Designing a nanobody against a DsrE/DsrF-like family protein

A leucine near the end of a helix marks this site on the target, a DsrE/DsrF-like family protein. The starting nanobody gathers aromatic side chains around it and hydrogen-bonds to its backbone, while charged target residues lie on either side.

Target: MVDNYRTDELVVVWTSADREVALKMVFMYTLNSRLKGWWDNVTLIIWGPSAKLLPEDAELREQISKMKDAGVKLIACKACADMYGVSSDLEKLGVEVIYVGTMFTNYLKENYKVITI

Starting nanobody: EVQLVESGGGVVQPGGSLRLSCAASGFTFSRYAMYWYRQAAGIERELIASINPRGRTNYVDSVKGRFTISRDNSENTMYLQMNSLRAEDTGLYYCAKFVYPGGEDSDNVLNARIVWGQGTLVTVSS

Predicted structure:
């Protein structure tokens, strides 16, 4: 058996451009999940309009910094980030900007727990 | 009151080993992830290792294979075993925990802040 269980791995796909959804659901659950050990590893994928929102909002940037400090893996969709012109801004925040389609497909096929907001 | 006290730092030659300890009090240690950070002169503190309540660990690439984080929940103590030390590992080492307004049962993470110990100095030089 491969020692690669995904039952304690959480993947959060954050898409919404609503800053209250970002703060009061996405960030609250994602950061708590890591800090309180609800999940062993937590990945936040910033995909779509959220990629444009994040660099524009100081409070969201502050919370992303806390997530980085807590060890949340931070990834953004490069295609979206390039279309919005924010790839450099996201990289400066410590977000890995890469093409996510294959990776996301593998998460879905490999029994990861994935939520999209 | 949350208190974190690091110990075990010192002067060691390249290739040497040190074991750091973090004595914790003022909270239910076994319920929280704990973190080791380090800070070299002129650089921001960086996360190097973490351990969750169930003992699962994460490391940054620069220390993988050389450093081992562990915890003893019965002694409220976290450890960092550092092997194969290099000059670039020189710095002040901190254990850390996030603290929530409203206490341990609060989910108000948006206003959480990090609490540091005083740090323990590690110097790697010949």
């Amino acid at each position: 058996m491969v020692d690669n269980y995904r039952t304690d791995e959480l993947v959060v796909v954050w898409t919404s451009a609503d800053r209250e959804v970002a703060l009061k659901m996405v960030f609250m659950y994602t950061l708590n999940s890591r800090l309180k050990g609800w999940w062993d590893n937590v990945t936040l994928i910033i995909w779509g309009p959220s990629a444009k929102l994040l660099p524009e909002d100081a409070e969201l940037r502050e919370q992303i910094s806390k997530m980085k400090d807590a060890g949340v893996k931070l990834i953004a969709c490069k295609a979206c980030a390039d279309m919005y012109g924010v790839s450099s801004d996201l990289e400066k925040l410590g977000v890995e900007v890469i093409y996510v389609g294959t990776m996301f497909t593998n998460y879905l096929k490999e029994n990861y727990k994935v939520i999209t907001i | 009151e949350v208190q974190l006290v690091e110990s075990g730092g010192g002067v060691v030659q390249p290739g040497g080993s040190l074991r750091l300890s973090c004595a914790a009090s003022g909270f239910t240690f076994s319920r929280y992830a704990m973190y080791w950070y380090r800070q070299a002169a002129g650089i921001e503190r960086e996360l190097i290792a973490s351990i969750n309540p169930r003992g699962r660990t994460n490391y940054v690439d620069s220390v993988k294979g050389r450093f081992t984080i562990s915890r003893d929940n019965s002694e409220n103590t976290m450890y960092l075993q550092m092997n194969s030390l290099r000059a670039e590992d020189t710095g002040l080492y901190y254990c850390a925990k996030f603290v929530y307004p409203g206490g341990e049962d609060s989910d108000n993470v948006l206003n959480a802040r990090i609490v540091w110990g005083q740090g323990t100095l590690v110097t790697v030089s010949s």

All structures and outcomes here are computed rather than measured, with each change judged by how a prediction rates the interface. Numbering runs sequentially along each chain and follows no antibody scheme. Each round starts from the baseline, the best design so far.

Round 1. Q: In CDR3, Y100 hydrogen-bonds to target N32 and rests against L35 and K36, while V109 contacts target M28, L31 and N32. Is Y100→L + V109→T affinity-enhancing, affinity-reducing or neutral? A: Affinity-enhancing, as predicted, and both substitutions enter the baseline. L100 only grazes the tyrosine's partners, T109 keeps target L31, and binder Y32 now meets target K36. Some packing is lost elsewhere, so the contacts do not explain the gain, and neither substitution can claim it alone.

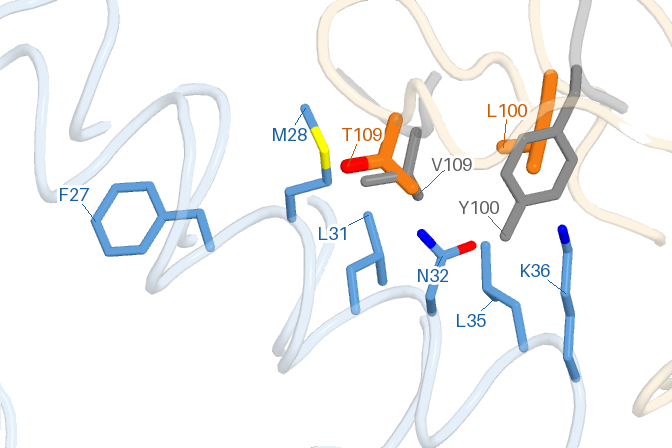
Y100→L + V109→T near target M28, L31, N32, L35 and K36, with old side chains gray, new ones orange and target residues blue. Dashes in these pictures mark polar contacts in a single prediction; some don't hold up in repeat predictions, and the text doesn't count them.

Round 2. Q: N58 in CDR2 brushes target R34, D40 and N41. Does N58→D reduce the binder's hold? A: No, the predicted hold is about the same, and the baseline stays. D58 forms a salt bridge with target R34, perhaps repaying only the cost of drawing both charges out of water.

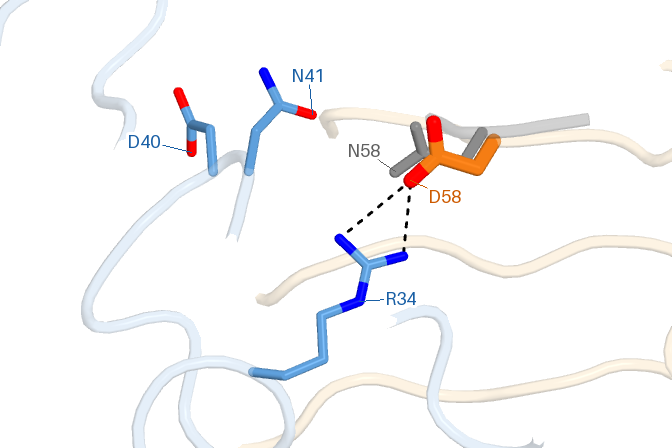
N58→D beside target R34, D40 and N41.

Round 3. Q: R31 in CDR1 lightly contacts target L35 and K36. True or false: R31→F would outperform the baseline. A: False, it is predicted to underperform. F31 only skims target K36, and binder Y32 loses its packing there. The ring probably finds nowhere to bury itself.

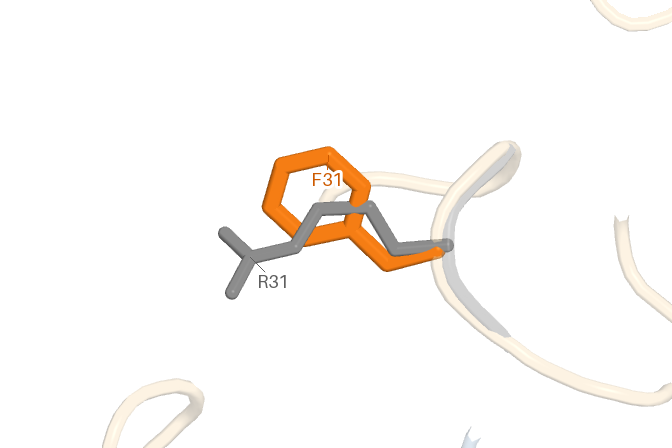
R31→F, with no target residue close enough to draw.

Round 4. Q: L100 in CDR3 sits loosely against target N32, L35 and K36. How would you classify L100→S? A: Strongly affinity-reducing in the prediction. The binder can no longer be placed reliably. Since leucine and tyrosine both support a complex, this position may need nonpolar bulk, possibly to shape the loop.

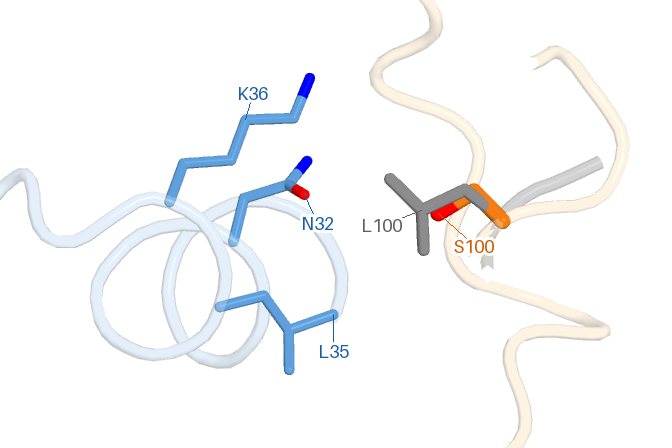
L100→S beside target N32, L35 and K36.

Round 5. Q: Binder R31 grazes target L35 and K36, and P53 in CDR2 lies against target K36 and G37. Does R31→D + P53→Y loosen the hold? A: Yes, the modelled hold is far weaker. No dependable arrangement emerges. Replacing a compact, rigid proline with a large ring could disrupt the fit, but the aspartate may share the blame.

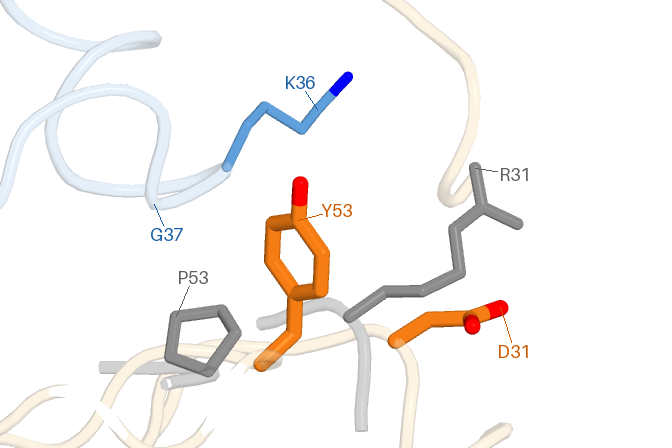
R31→D + P53→Y near target K36 and G37.

Round 6. Q: F98 in CDR3 covers target L35, D69 and A70, and binder L100 brushes target N32, L35 and K36. True or false: F98→L + L100→Y would beat the baseline. A: False, it is expected to bind far worse. The model finds no convincing complex. The starting design accommodates Y100, so suspicion falls on losing the F98 ring, though that change is not isolated.

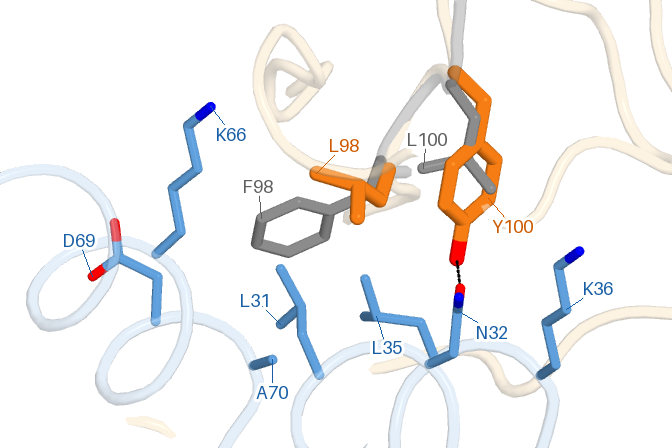
F98→L + L100→Y among target N32, L35, K36, D69 and A70.

Round 7. Q: Binder P53 rests on target K36 and G37, and the backbone of A112 in CDR3 hydrogen-bonds to target K66. Is P53→I + A112→V enhancing, reducing or neutral? A: It reduces predicted affinity. I53 hardly reaches the proline's partners, V112 presses on K66 without the hydrogen bond, and binder Y32 leaves target K36. Either branched side chain might disturb a close backbone approach.

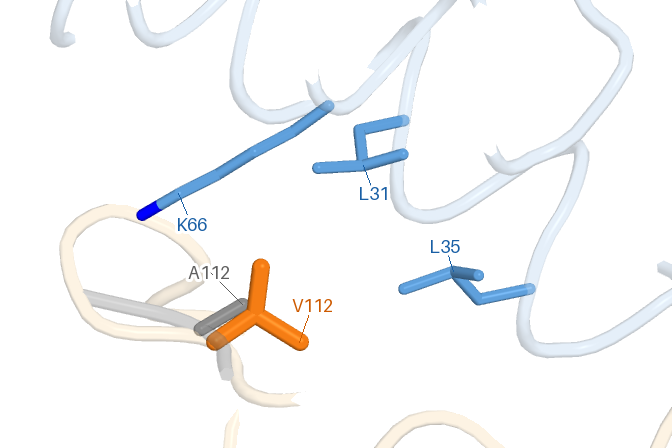
A112→V near target L31, L35 and K66.

Round 8. Q: Y32 in CDR1 leans on target K36, and binder P53 on target K36 and G37. Might Y32→E + P53→T reduce the hold? A: Yes, the computed hold is reduced. E32 finds no steady partner despite the nearby lysine, and T53 makes only glancing contact. The backbone hydrogen bond between binder A33 and target L35 also disappears, suggesting that the pair unsettles CDR1.

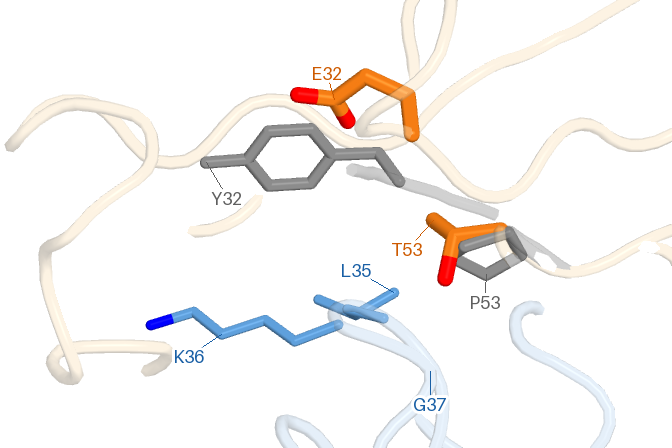
Y32→E + P53→T near target L35, K36 and G37.

Round 9. Q: E104 in CDR3 just reaches target K36. True or false: E104→T would bind better than the baseline. A: False, weaker binding is predicted. T104 touches K36 just as lightly. Binder L110 gains target L23 and K24, but binder R54 loses its hydrogen bond to the target G37 backbone. A negative charge near the lysine may help even without close contact.

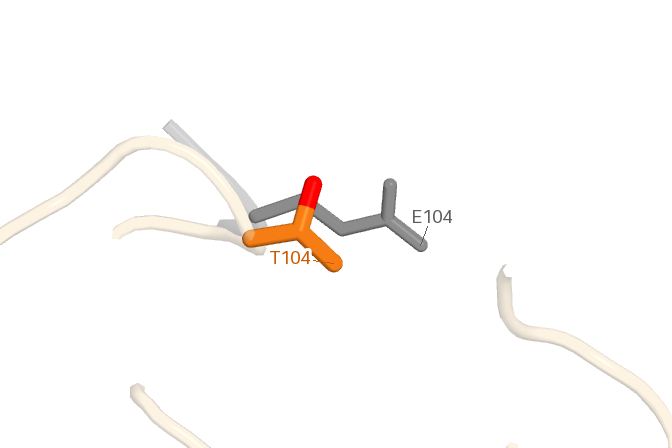
E104→T, with no target residue near enough to show.

Round 10. Q: S106 in CDR3 hydrogen-bonds through its backbone to target K36. Which class fits S106→G? A: Affinity-reducing, by prediction. The bond survives and binder T109 and L110 gain contacts, although binder I114 loses target D69. The contacts give no clear cause, but glycine may make the loop too flexible.

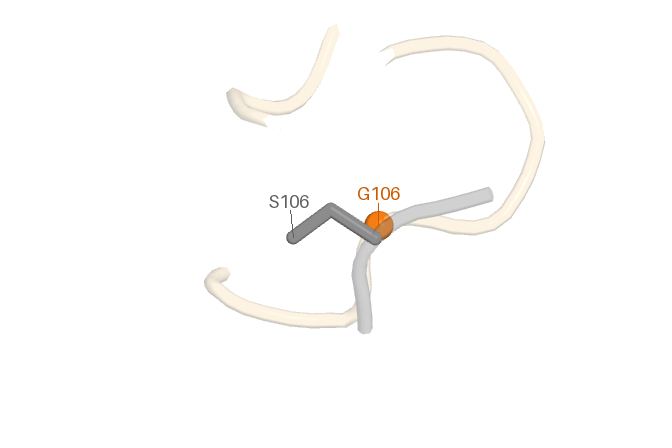
S106→G, with no target residue within drawing range.

Round 11. Q: Binder Y32 rests against target K36, and N111 in CDR3 skims target K66. Does Y32→G + N111→R weaken the hold? A: No, the predicted hold is essentially unaffected, and neither substitution is kept. G32 grazes target L35, and R111 still only skims K66. New contacts elsewhere, including a hydrogen bond from binder N58 to target R34, may offset the missing ring.

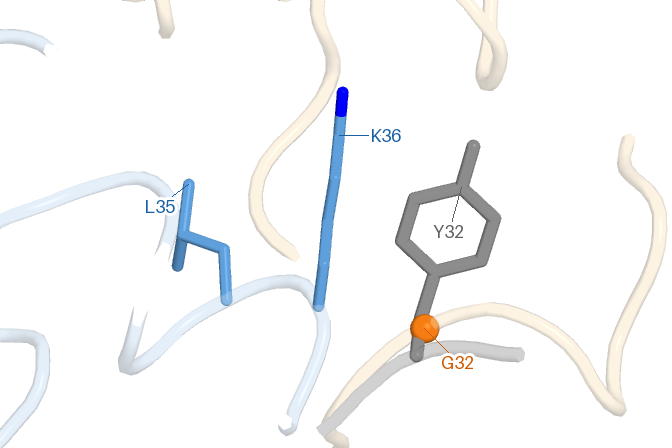
Y32→G beside target L35 and K36.

Round 12. Q: T109 in CDR3 sits against target L31. True or false: T109→L would outperform the baseline. A: False, it is predicted to fall far short. L109 reaches target M28 as well as L31, while binder R54 loses its bond to target G37. These shifts hardly explain so large a drop. Valine and threonine are both smaller and branch next to the backbone, a shape that may fit better here.

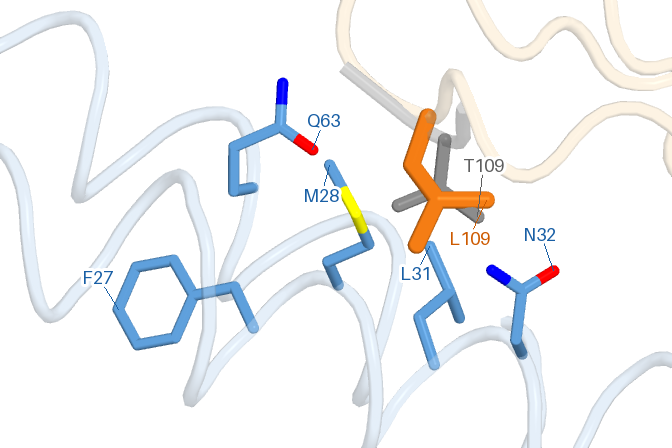
T109→L among target F27, M28, L31, N32 and Q63.

Round 13. Q: Binder S106 has its backbone bond to target K36. Is S106→W enhancing, reducing or neutral? A: It reduces computed affinity. W106 settles against target Y29, N32 and W38, but the K36 bond goes, as does the bond between binder A33 and target L35. The large ring seems to win new surface by displacing existing anchors.

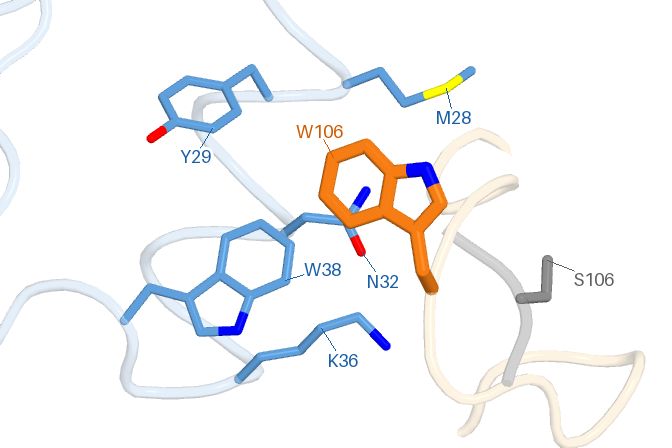
S106→W near target Y29, N32, K36 and W38.

Round 14. Q: Binder F98 lies across target L35, D69 and A70. May I ask whether F98→W reduces the hold? A: No, the modelled hold is about level, so F98 stays. W98 keeps those partners and adds target K66, while binder Y32 and I114 lose contacts. The position apparently has room for a larger aromatic ring without profiting from it.

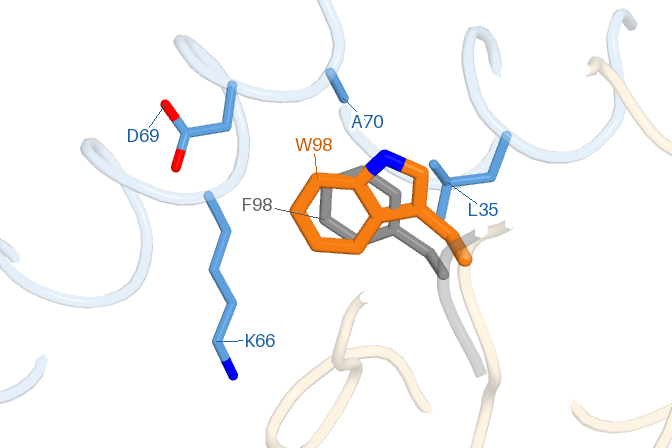
F98→W against target L35, K66, D69 and A70.

Round 15. Q: Binder Y32 contacts target K36. True or false: Y32→L would surpass the baseline. A: True, it is predicted to bind better and becomes the baseline. L32 nestles against both target L35 and K36, and binder F98 gains target K66. Leucine plausibly fits this nonpolar patch better than tyrosine, which may add little, given the tie when glycine replaces it alongside N111→R.

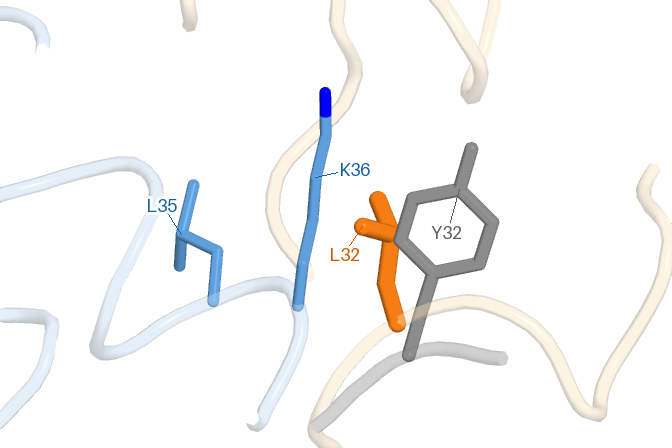
Y32→L against target L35 and K36.

Round 16. Q: G102 in CDR3 has no lasting contact with the target. How would you classify G102→D? A: Affinity-enhancing in the model, and it joins the baseline. D102 has no steady partner either. Binder T109 gains target N32, and binder D107 loses its salt bridge to target K36. The contacts leave the gain unexplained, though replacing glycine might steady the loop.

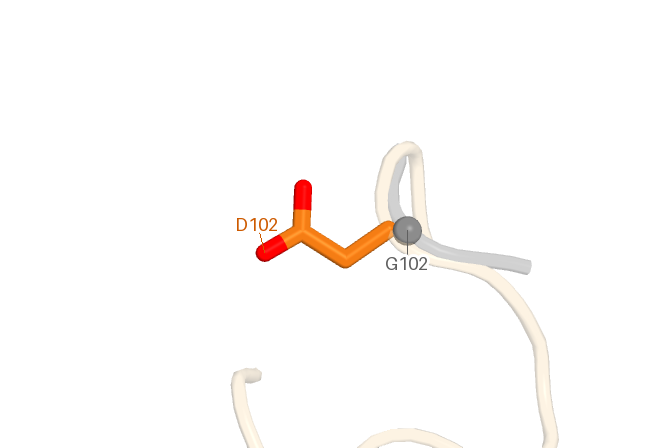
G102→D, with no target residue close enough to appear.

Round 17. Q: Binder A112 bonds through its backbone to target K66. Does A112→V alone reduce the hold? A: Yes, the expected hold is weaker. V112 keeps the bond and leans on K66, but binder F98 loses that lysine and binder L110 loses target M28. The added bulk probably nudges its neighbors out of place.

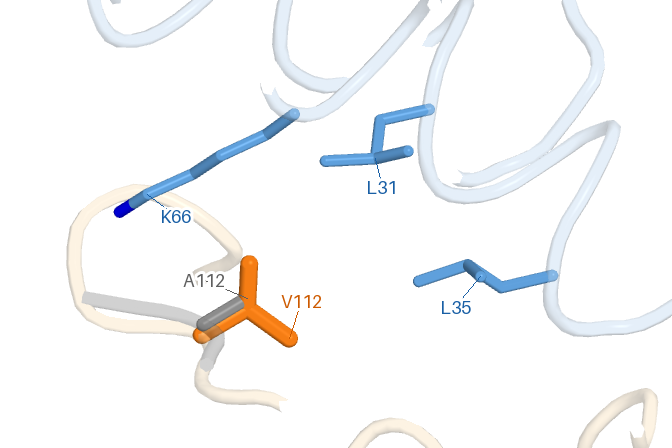
A112→V beside target L31, L35 and K66.

Round 18. Q: Y35 in CDR1 touches target A70 and hydrogen-bonds to its backbone, while N52 in CDR2 touches target G37 and hydrogen-bonds to D40. True or false: Y35→N + N52→K would outperform the baseline. A: False, predicted binding is far worse. K52 forms a salt bridge with target D40, but N35 only grazes target R34, D69 and A70, and binder L32 and A33 lose their packing on target L35. The new charge pair apparently cannot make up for a loosened center, though the two effects are not separated.

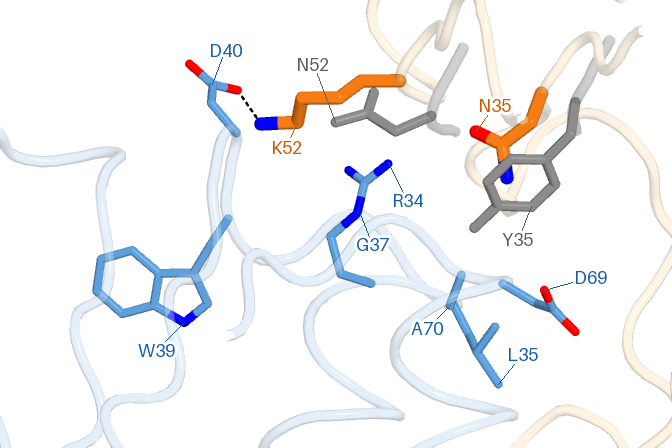
Y35→N + N52→K among target R34, L35, G37, W39, D40, D69 and A70.

The best design overall comes from round 16 and carries Y32→L + Y100→L + G102→D + V109→T. It is predicted to bind far better than the start, with a confidently modelled interface.

Final nanobody: EVQLVESGGGVVQPGGSLRLSCAASGFTFSRLAMYWYRQAAGIERELIASINPRGRTNYVDSVKGRFTISRDNSENTMYLQMNSLRAEDTGLYYCAKFVLPDGEDSDNTLNARIVWGQGTLVTVSS

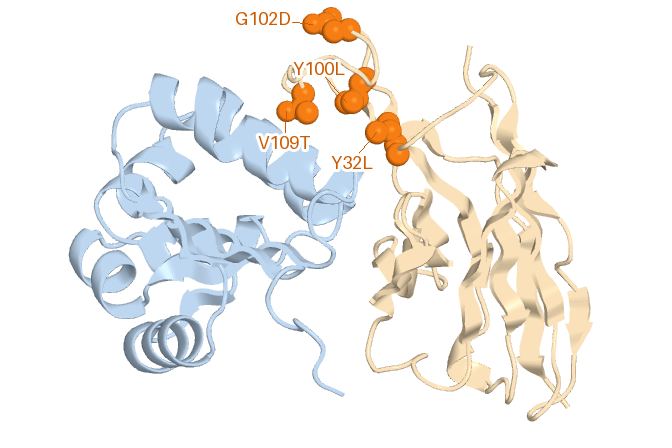
The whole final complex, with the target pale blue, the binder pale orange and side chains that differ from the start as orange spheres.

The predictions favor a binder that covers target L35, K36 and A70 with well-fitted, largely nonpolar side chains: leucine at binder position 32, tyrosine at 35 and an aromatic ring at 98, supported by leucine at 100. Hydrogen bonds from the binder's backbone surround this center, joining A33 to target L35, E104 and S106 to target K36, D107 to target N32, and L110 and A112 to target K66. CDR2 supplies a polar flank, where N52, R54 and R56 engage target D40.

Elsewhere in the binder, the predictions favor compact residues (P53, S106, T109 and A112) and acidic ones at 102 and 104. They discourage extra bulk at 106, 109 or 112, glycine at 106, serine at 100 and phenylalanine at 31. An added salt bridge or a wider contact surface does not by itself improve predicted binding, so avoid gaining either at the expense of the packing and backbone bonds around target L35.